# Reading a nanobody interface on a MOSC domain

The starting design is a 126-residue nanobody that lays all three CDR loops against a MOSC domain-containing protein from Alphaproteobacteria.

Target: MPQLTALTRFPVKGFGPDRLDRADLKPGHTLPFDRAWAIENGPGDFDPAHPAHVKKKHFLMLAGQTDLAQLQTRCDTAGRGFTTRWPDGESITVALDDAASHGPLFARLETLLGEQVRGALRFAHIPGQALTDIPYPHVSLINAASVRDLETRTGHAIDPIRFRGNLLIDGVEPWAEFDWLGRDIRIGDVKLRGQSRIRRCVATSINPDTARRDIDLPAALMAHYGHADCGIYMSVETSGAVTIGDGVELPGPGQA

Starting binder: EVQLQASGGGLVQAGGSLRLSCAASGRTYSIYATAWFRQAPGKEREFVTAINLNTGGTSYTDSVKGRFTISRDNAKNTVYLEMNSLKPEDTAVYYCATTDDDELIGFEDDDEYTYWGQGTQVTVSS

Structure prediction before any mutation:
Amino acid sequence: MPQLTALTRFPVKGFGPDRLDRADLKPGHTLPFDRAWAIENGPGDFDPAHPAHVKKKHFLMLAGQTDLAQLQTRCDTAGRGFTTRWPDGESITVALDDAASHGPLFARLETLLGEQVRGALRFAHIPGQALTDIPYPHVSLINAASVRDLETRTGHAIDPIRFRGNLLIDGVEPWAEFDWLGRDIRIGDVKLRGQSRIRRCVATSINPDTARRDIDLPAALMAHYGHADCGIYMSVETSGAVTIGDGVELPGPGQA
Amino acid sequence: EVQLQASGGGLVQAGGSLRLSCAASGRTYSIYATAWFRQAPGKEREFVTAINLNTGGTSYTDSVKGRFTISRDNAKNTVYLEMNSLKPEDTAVYYCATTDDDELIGFEDDDEYTYWGQGTQVTVSS
Repeated sequence: MPQLTALTRFPVKGFGPDRLDRADLKPGHTLPFDRAWAIENGPGDFDPAHPAHVKKKHFLMLAGQTDLAQLQTRCDTAGRGFTTRWPDGESITVALDDAASHGPLFARLETLLGEQVRGALRFAHIPGQALTDIPYPHVSLINAASVRDLETRTGHAIDPIRFRGNLLIDGVEPWAEFDWLGRDIRIGDVKLRGQSRIRRCVATSINPDTARRDIDLPAALMAHYGHADCGIYMSVETSGAVTIGDGVELPGPGQA
Repeated sequence: EVQLQASGGGLVQAGGSLRLSCAASGRTYSIYATAWFRQAPGKEREFVTAINLNTGGTSYTDSVKGRFTISRDNAKNTVYLEMNSLKPEDTAVYYCATTDDDELIGFEDDDEYTYWGQGTQVTVSS
């Protein structure tokens, strides 16, 4: 029986998942607060004599800081409070929009980064996708059966969270989601349209439990399927809520 | 482990057109986005345009909007830049660059791109 089995966002770029029970979706948007923030790792070449000459910004990225994959994160409903849960059981909560609260998190991150620290860490809000980003926000969908097929072919356990998808569905044939491009599905009351396959990057090779690169997933996908794709981007077509356990209506033969 | 070959440059009169190609080889299946940058003599390298290979989404710097078009052929592992209504100000070495980071947040930032082509010269005479 096709259904939504997990719902996840990633409020801060490069950090671990924020698992949700329910999300409100609307056309033209991602999940609320998904990739809404990043952490700058100093300007690197900041010149105090010419402070208006702010050079390129450097952001923490999962591929460069693999230990971030082990953190569970949560963002409150107002999008301000951000909690990280570390592997040793420590929880650190900061207010994203209040720099005075950031010290405990940044102290822990500086210890993790060591020599990778380029300068002062600070949060950057990424409110919109204007001049420098890809045109329109999508949600991502992962089919659990497709990931199980990949597990079978590779002989490795593969947590679907490696693909950092928003919607995890099950009860559908492996790779059937690739047939939904240009077509609509319905999850609960929300209609979504398939837009494109998701080519997977090196970050999917990071094991979220160990923070180590244990299998080269893009290479494994290519070796077994002739492509490195897993999951699809979908655009939200109607406003509504999705909730874990909602049924998924697949594209039918009568769709035109 | 990705190699990029930029080609298609040349000398053209103002108002003319050129088509640049960026052919990728090696670990091409992991490429998330491809961009074109350009560098005129005595100037810093600047962003021109980028394309997301997953979605087909594009971004353009203001000075080239409406004149330049980026496109992809994923089967050939090649990205194209069609340049129309060329101006002397477009004279530069054009570089293509790629990233495999699917959480890219700034297409204009050349630090976000891991692999770079050698560049191809475009010269627009008045």

Numbering runs sequentially along each chain, not by an antibody scheme. Every structure and binding verdict here comes from prediction, and none from measurement.

CDR1 and CDR2 gather around target R199, while binder Y29 rests on target P218, A219, M222 and A228. The acidic CDR3 forms salt bridges with target K13, R35, K56, R164 and R200. Mutations always refer to the binder, and each variant is compared with the reference, the best design so far.

## CDR2 and the acidic CDR3

Binder N54 hydrogen-bonds to target S196 and R199 and leans on I198, while binder D111 pairs with target K56 and H58. Is N54→S + D111→Y likely to harm binding?

Result: No, it is likely beneficial, and becomes the reference. S54 keeps the bond to the target's R199 backbone, and Y111 lies against target K56 and H58. Binder L53 also reaches target R199, and binder Y32 bonds to target Y233. A smaller residue at 54 may let its neighbours settle, but either mutation could be responsible.

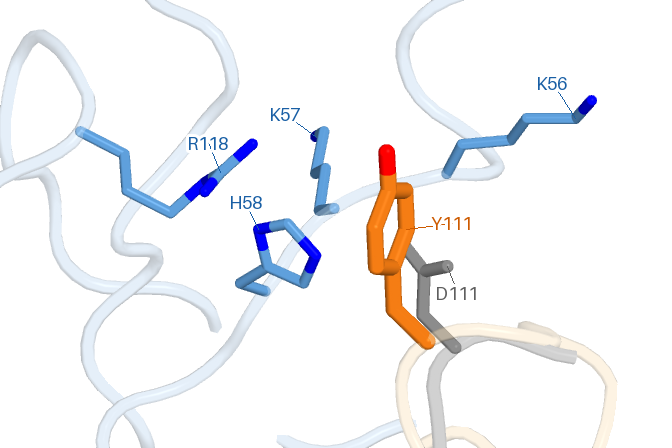
D111→Y near target K56, K57, H58 and R118, with the old side chain gray, the new one orange and target residues blue. In every panel, a dashed line is a polar contact in that particular model; the discussion ignores those that don't recur across predictions.

Binder D100 grazes target C201 and V202, and binder L104 rests on target L131. Is D100→V + L104→E expected to enhance affinity, reduce it or leave it alone?

Result: Predicted affinity falls. V100 remains marginal, E104 only brushes target K13, and binder D101 loses its salt bridge to that lysine. Giving up a hydrophobic contact for a charge is a plausible cause.

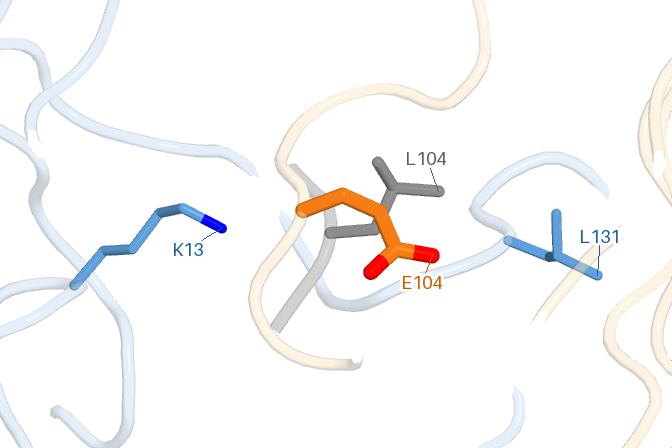
L104→E beside target K13 and L131.

Does L104→G alone, removing the side chain that meets target L131, improve recognition?

Result: No, predicted recognition worsens. The G104 backbone bonds to target K13, while binder E103 loses its equivalent bond. With both replacements faring worse, leucine's nonpolar bulk seems useful, and glycine may also loosen the loop.

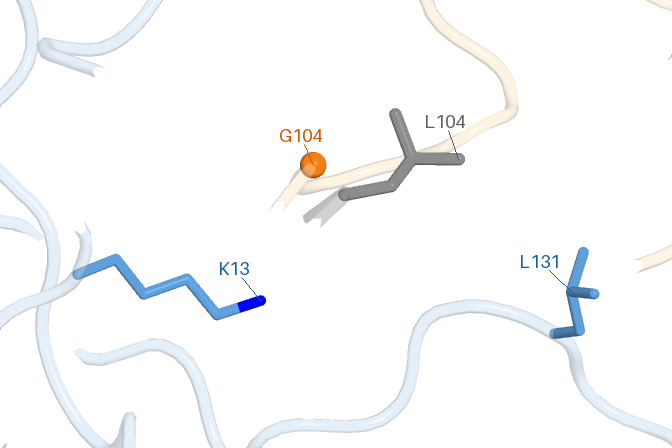
L104→G beside target K13 and L131.

Binder A50 touches target L131, and binder D102 forms a salt bridge with target R200 and contacts C201. Is A50→K + D102→S an upgrade?

Result: No, it is a predicted downgrade. The pose shifts, both new residues make only glancing contact, and the salt bridges to target R200 and K13 disappear. Both mutations make the binder less negative, which may suit this basic surface poorly.

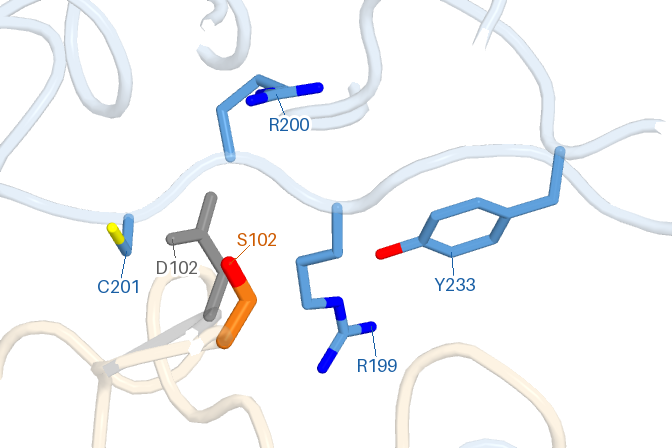
D102→S near target R199, R200, C201 and Y233.

## The R199 strand and the surrounding loops

Binder Y32 hydrogen-bonds to target Y233, while binder D109 has no stable partner in the reference. Is Y32→Q + D109→E likely to be harmful?

Result: No, it is likely beneficial, and is carried forward. Q32 bonds to the target's R199 backbone and nestles against R199 and C201. E109 finds no lasting partner, so the slim, polar glutamine is the likelier contributor.

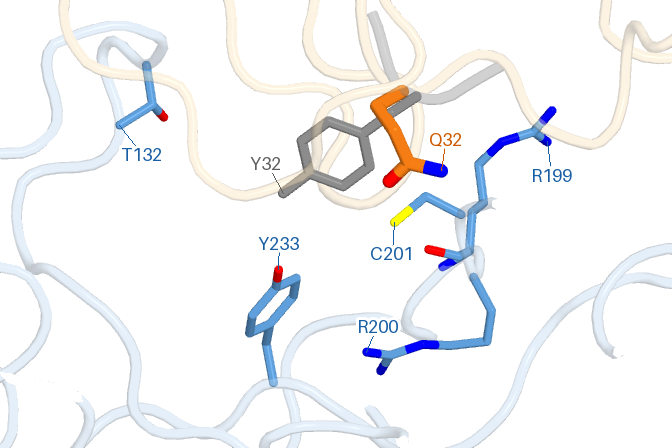
Y32→Q near target R199, R200, C201 and Y233.

Binder E103 forms salt bridges with target R35 and R164, and binder I105 sits against target K13, F59 and I126. How should E103→D + I105→T be categorised?

Result: As roughly affinity-neutral in the prediction, so the reference stays. The shorter D103 loses both bridges, and T105 keeps only target I126. The pose shifts, however, and new contacts with target V202, I134 and P135 may compensate.

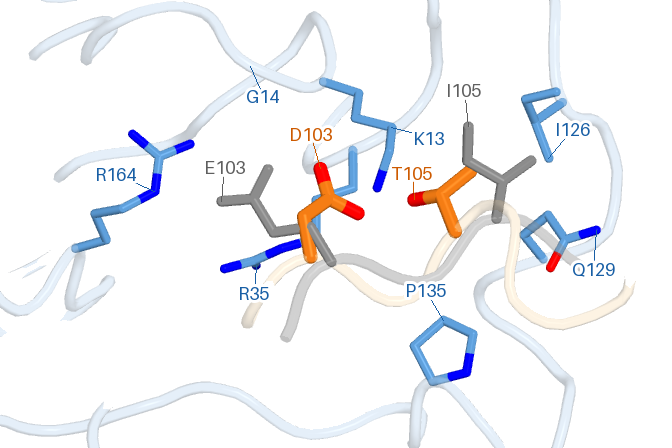
E103→D + I105→T near target K13, R35, I126 and R164.

Binder Q32 holds target R199 and C201, while binder E109 remains unattached. Does Q32→W + E109→D improve recognition?

Result: No, modelled recognition worsens. W32 loses the backbone bond and only skims target R199 and Y233, while D109 skims target K57 and H58. Binder D101 also loses its salt bridge. The large ring probably cannot sit where glutamine does.

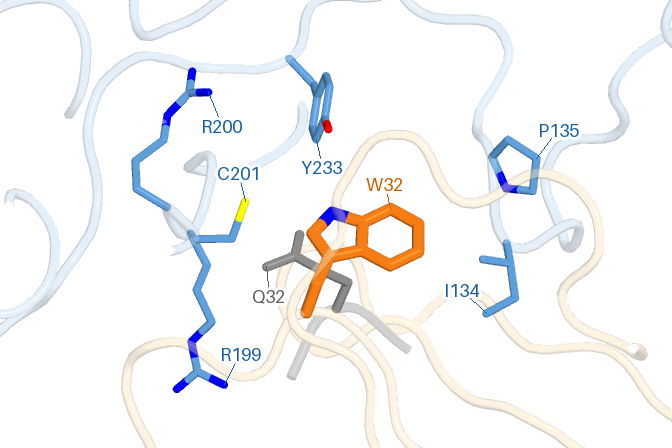
Q32→W near target R199, R200, C201 and Y233.

Binder Q32 and S54 both bond to the target's R199 backbone. Is Q32→R + S54→D an upgrade?

Result: No, it is a steep predicted downgrade, with no reliable binding arrangement to inspect. Arginine near target R199 and R200 could be repelled, and aspartate cannot donate serine's hydrogen bond, but both explanations are conjecture.

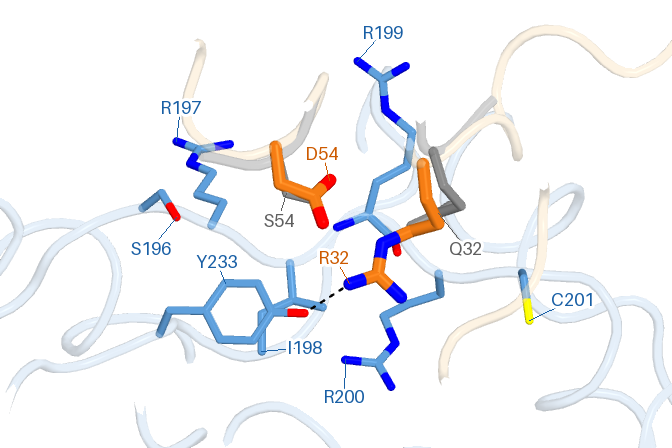
Q32→R + S54→D by target S196 to C201 and Y233.

Binder N52 lies against target L131, and binder D110 just reaches target K56. Is N52→F + D110→N likely to hurt binding?

Result: No, it is likely neutral, and the reference is kept. F52 meets target I134 instead, and N110 has no persistent contact. One packing partner seems to replace another, with little lost at 110.

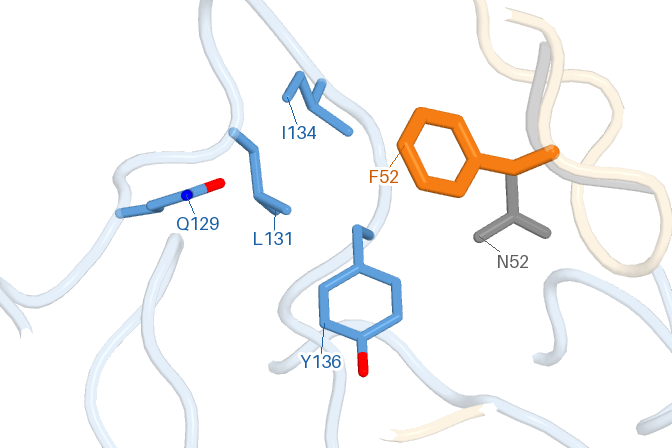
N52→F near target Q129, L131, I134 and Y136.

Binder S54 bonds to the target's R199 backbone, and binder F107 leans on target L131. Which affinity category fits S54→A + F107→Y?

Result: Affinity-reducing, by prediction. Y107 keeps its contact, but A54 touches target R199 without bonding, and binder L53 comes away from that arginine. The missing serine hydroxyl is the more apparent explanation, though it is not isolated.

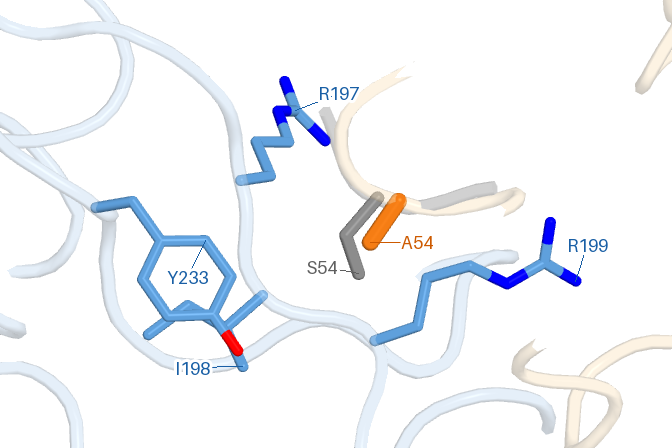
S54→A near target R197, I198, R199 and Y233.

Binder Y29 covers target P218, A219, M222 and A228, whereas binder S59 hardly reaches target T132. Does Y29→R + S59→E improve recognition?

Result: No, predicted recognition is far worse, and no trustworthy pose emerges. Replacing an aromatic ring with a charge on a nonpolar patch is the leading suspect, although E59 may contribute.

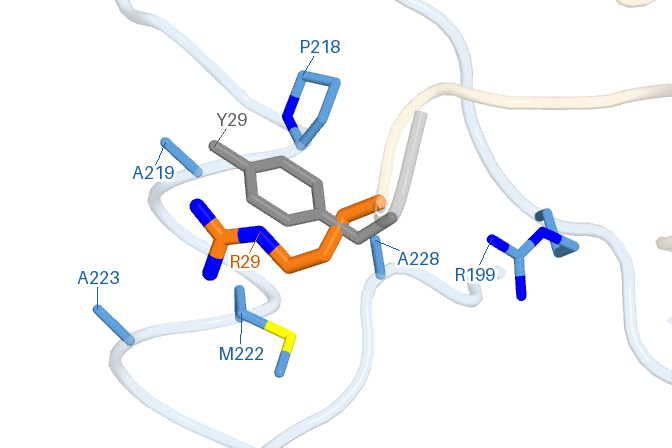
Y29→R, with the variant overlaid on the earlier design's pose, near target P218, A219, M222 and A228.

Binder R27 forms a salt bridge with target D216, and binder S54 bonds to target R199. Is R27→H + S54→W an upgrade?

Result: No, it is a large computed downgrade, and the binder cannot be placed with confidence. Mostly neutral histidine would probably weaken the bridge, and tryptophan may crowd the target strand.

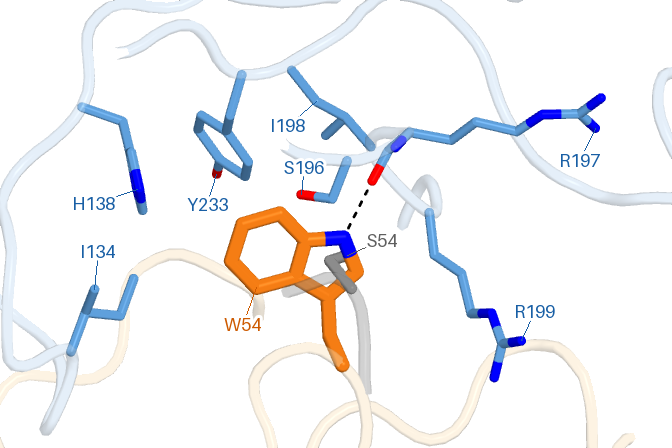
S54→W near target S196, R197, I198, R199 and Y233.

Binder D100 sits loosely by target C201 and V202, while binder S54 retains its bond to target R199. Is S54→Q + D100→G likely to be harmful?

Result: Yes, likely harmful. G100 remains peripheral, and Q54 touches target R199 without the bond. Binder T28, Q32 and L53 also lose contacts with that arginine, apparently outweighing new CDR3 contacts with target M61, L62 and A203.

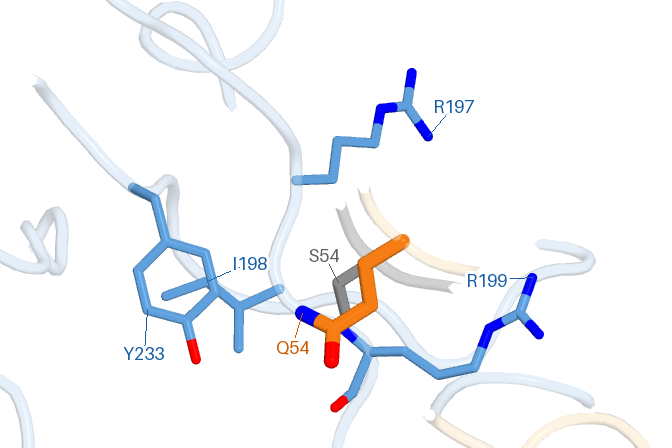
S54→Q near target R197, I198, R199 and Y233.

## CDR3 by H58, and the CDR2 and CDR1 flanks

Binder E109 has no consistent target partner. Where does E109→D, restoring the original residue, fall for affinity?

Result: It is predicted to enhance affinity, and becomes the reference. D109 meets target K56 and bonds to H58. Binder L104 gains a backbone bond with target L131, and binder I105 reaches target A130. The shorter acid may seat CDR3 better. This also points to Q32 behind the earlier gain and W32 behind the earlier loss.

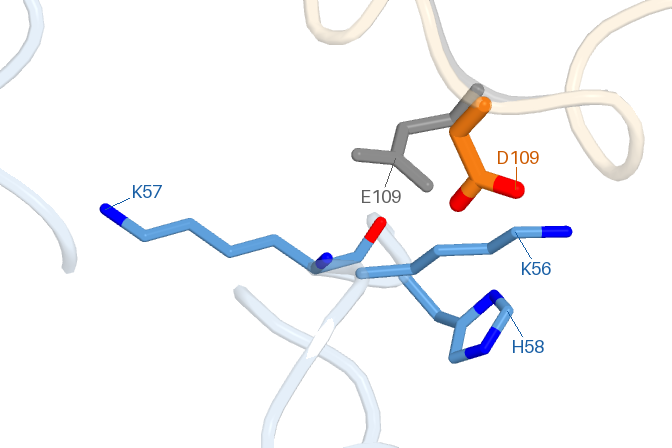
E109→D, with the old binder overlaid on the new pose, near target K56, K57 and H58.

Binder N52 contacts target L131, and binder T55 contacts target Y233. Does N52→H + T55→L improve recognition?

Result: No, predicted recognition declines. H52 moves to target I134, and L55 adds target Y136 and H138. Yet CDR3 loses its new links to target L131, A130 and H58, suggesting that extra CDR2 bulk unseats it.

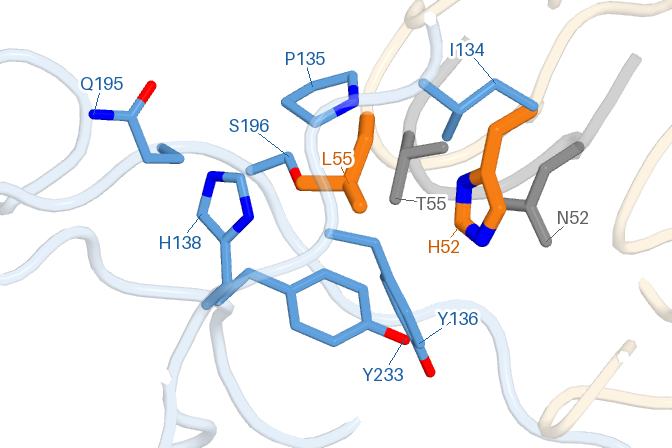
N52→H + T55→L near target I134, Y136, H138 and Y233.

Binder T28 bonds to target R199 through its own backbone, and binder T58 brushes target I134. Is T28→V + T58→N an upgrade?

Result: No, it is a predicted sideways move, and is not kept. V28 preserves the bond, which needs no particular side chain, and N58 stays on the fringe.

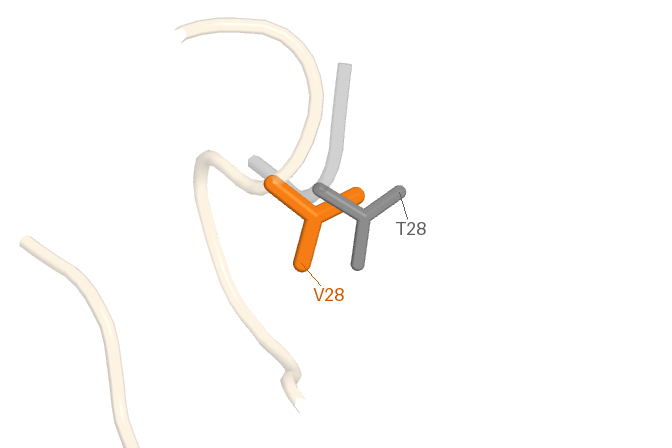
T28→V, with no target residue close enough to be drawn.

The backbone of binder I31 bonds to target R199, and binder Q32 fits against target R199 and C201. Is I31→L + Q32→W likely to harm binding?

Result: Yes, it is likely very harmful. L31 keeps its bond, but W32 again makes only slight contact. The pose shifts, and binder D101 loses its bridge to target K13. Tryptophan again looks ill-suited, and L31 may add to the damage.

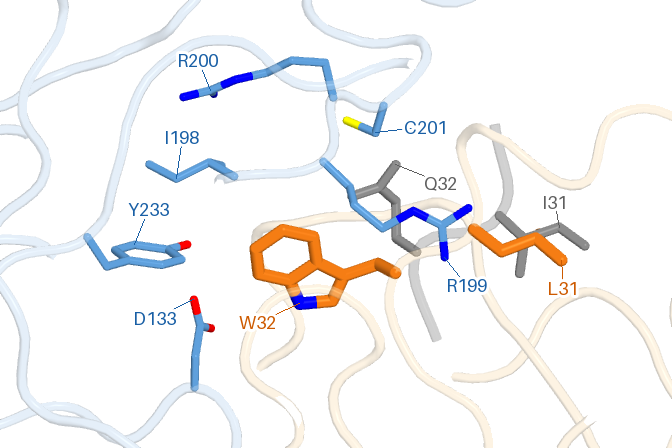
I31→L + Q32→W near target I198, R199, C201 and Y233.

## What the target favors

The best design carries Y32→Q + N54→S + D111→Y, with D109 restored. Its modelled interface is confident, and its predicted binding is far better than at the start.

Final binder: EVQLQASGGGLVQAGGSLRLSCAASGRTYSIQATAWFRQAPGKEREFVTAINLSTGGTSYTDSVKGRFTISRDNAKNTVYLEMNSLKPEDTAVYYCATTDDDELIGFEDDYEYTYWGQGTQVTVSS

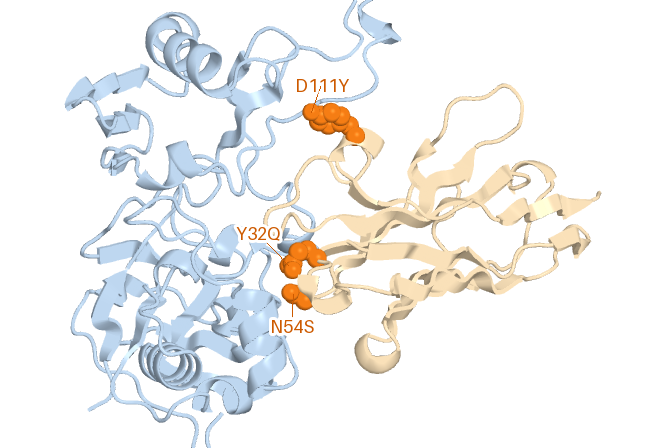
The whole final complex, with the target pale blue, the binder pale orange and side chains that differ from the start as orange spheres.

The predictions favor a close fit around target R199, with backbone bonds from CDR1, a slim glutamine at binder 32 and a small hydrogen-bond donor at 54. Every variant replacing S54 fares worse, though each carries another mutation. They also support keeping binder Y29 on the nonpolar patch around target M222, and binder R27 by target D216, on similarly paired evidence.

In CDR3, the predictions favor leucine at 104 near target L131, and aspartate over glutamate at 109 by target K56 and H58. Binder Y111 rests on target H58 and R118, and binder D101 and E103 face target K13, R35 and R164, although a shifted pose can do without the E103 bridges. They argue against tryptophan at 32, bulk or charge at 54, glycine or glutamate at 104, and added contacts that cost the existing hold on target R199 or the seating of CDR3.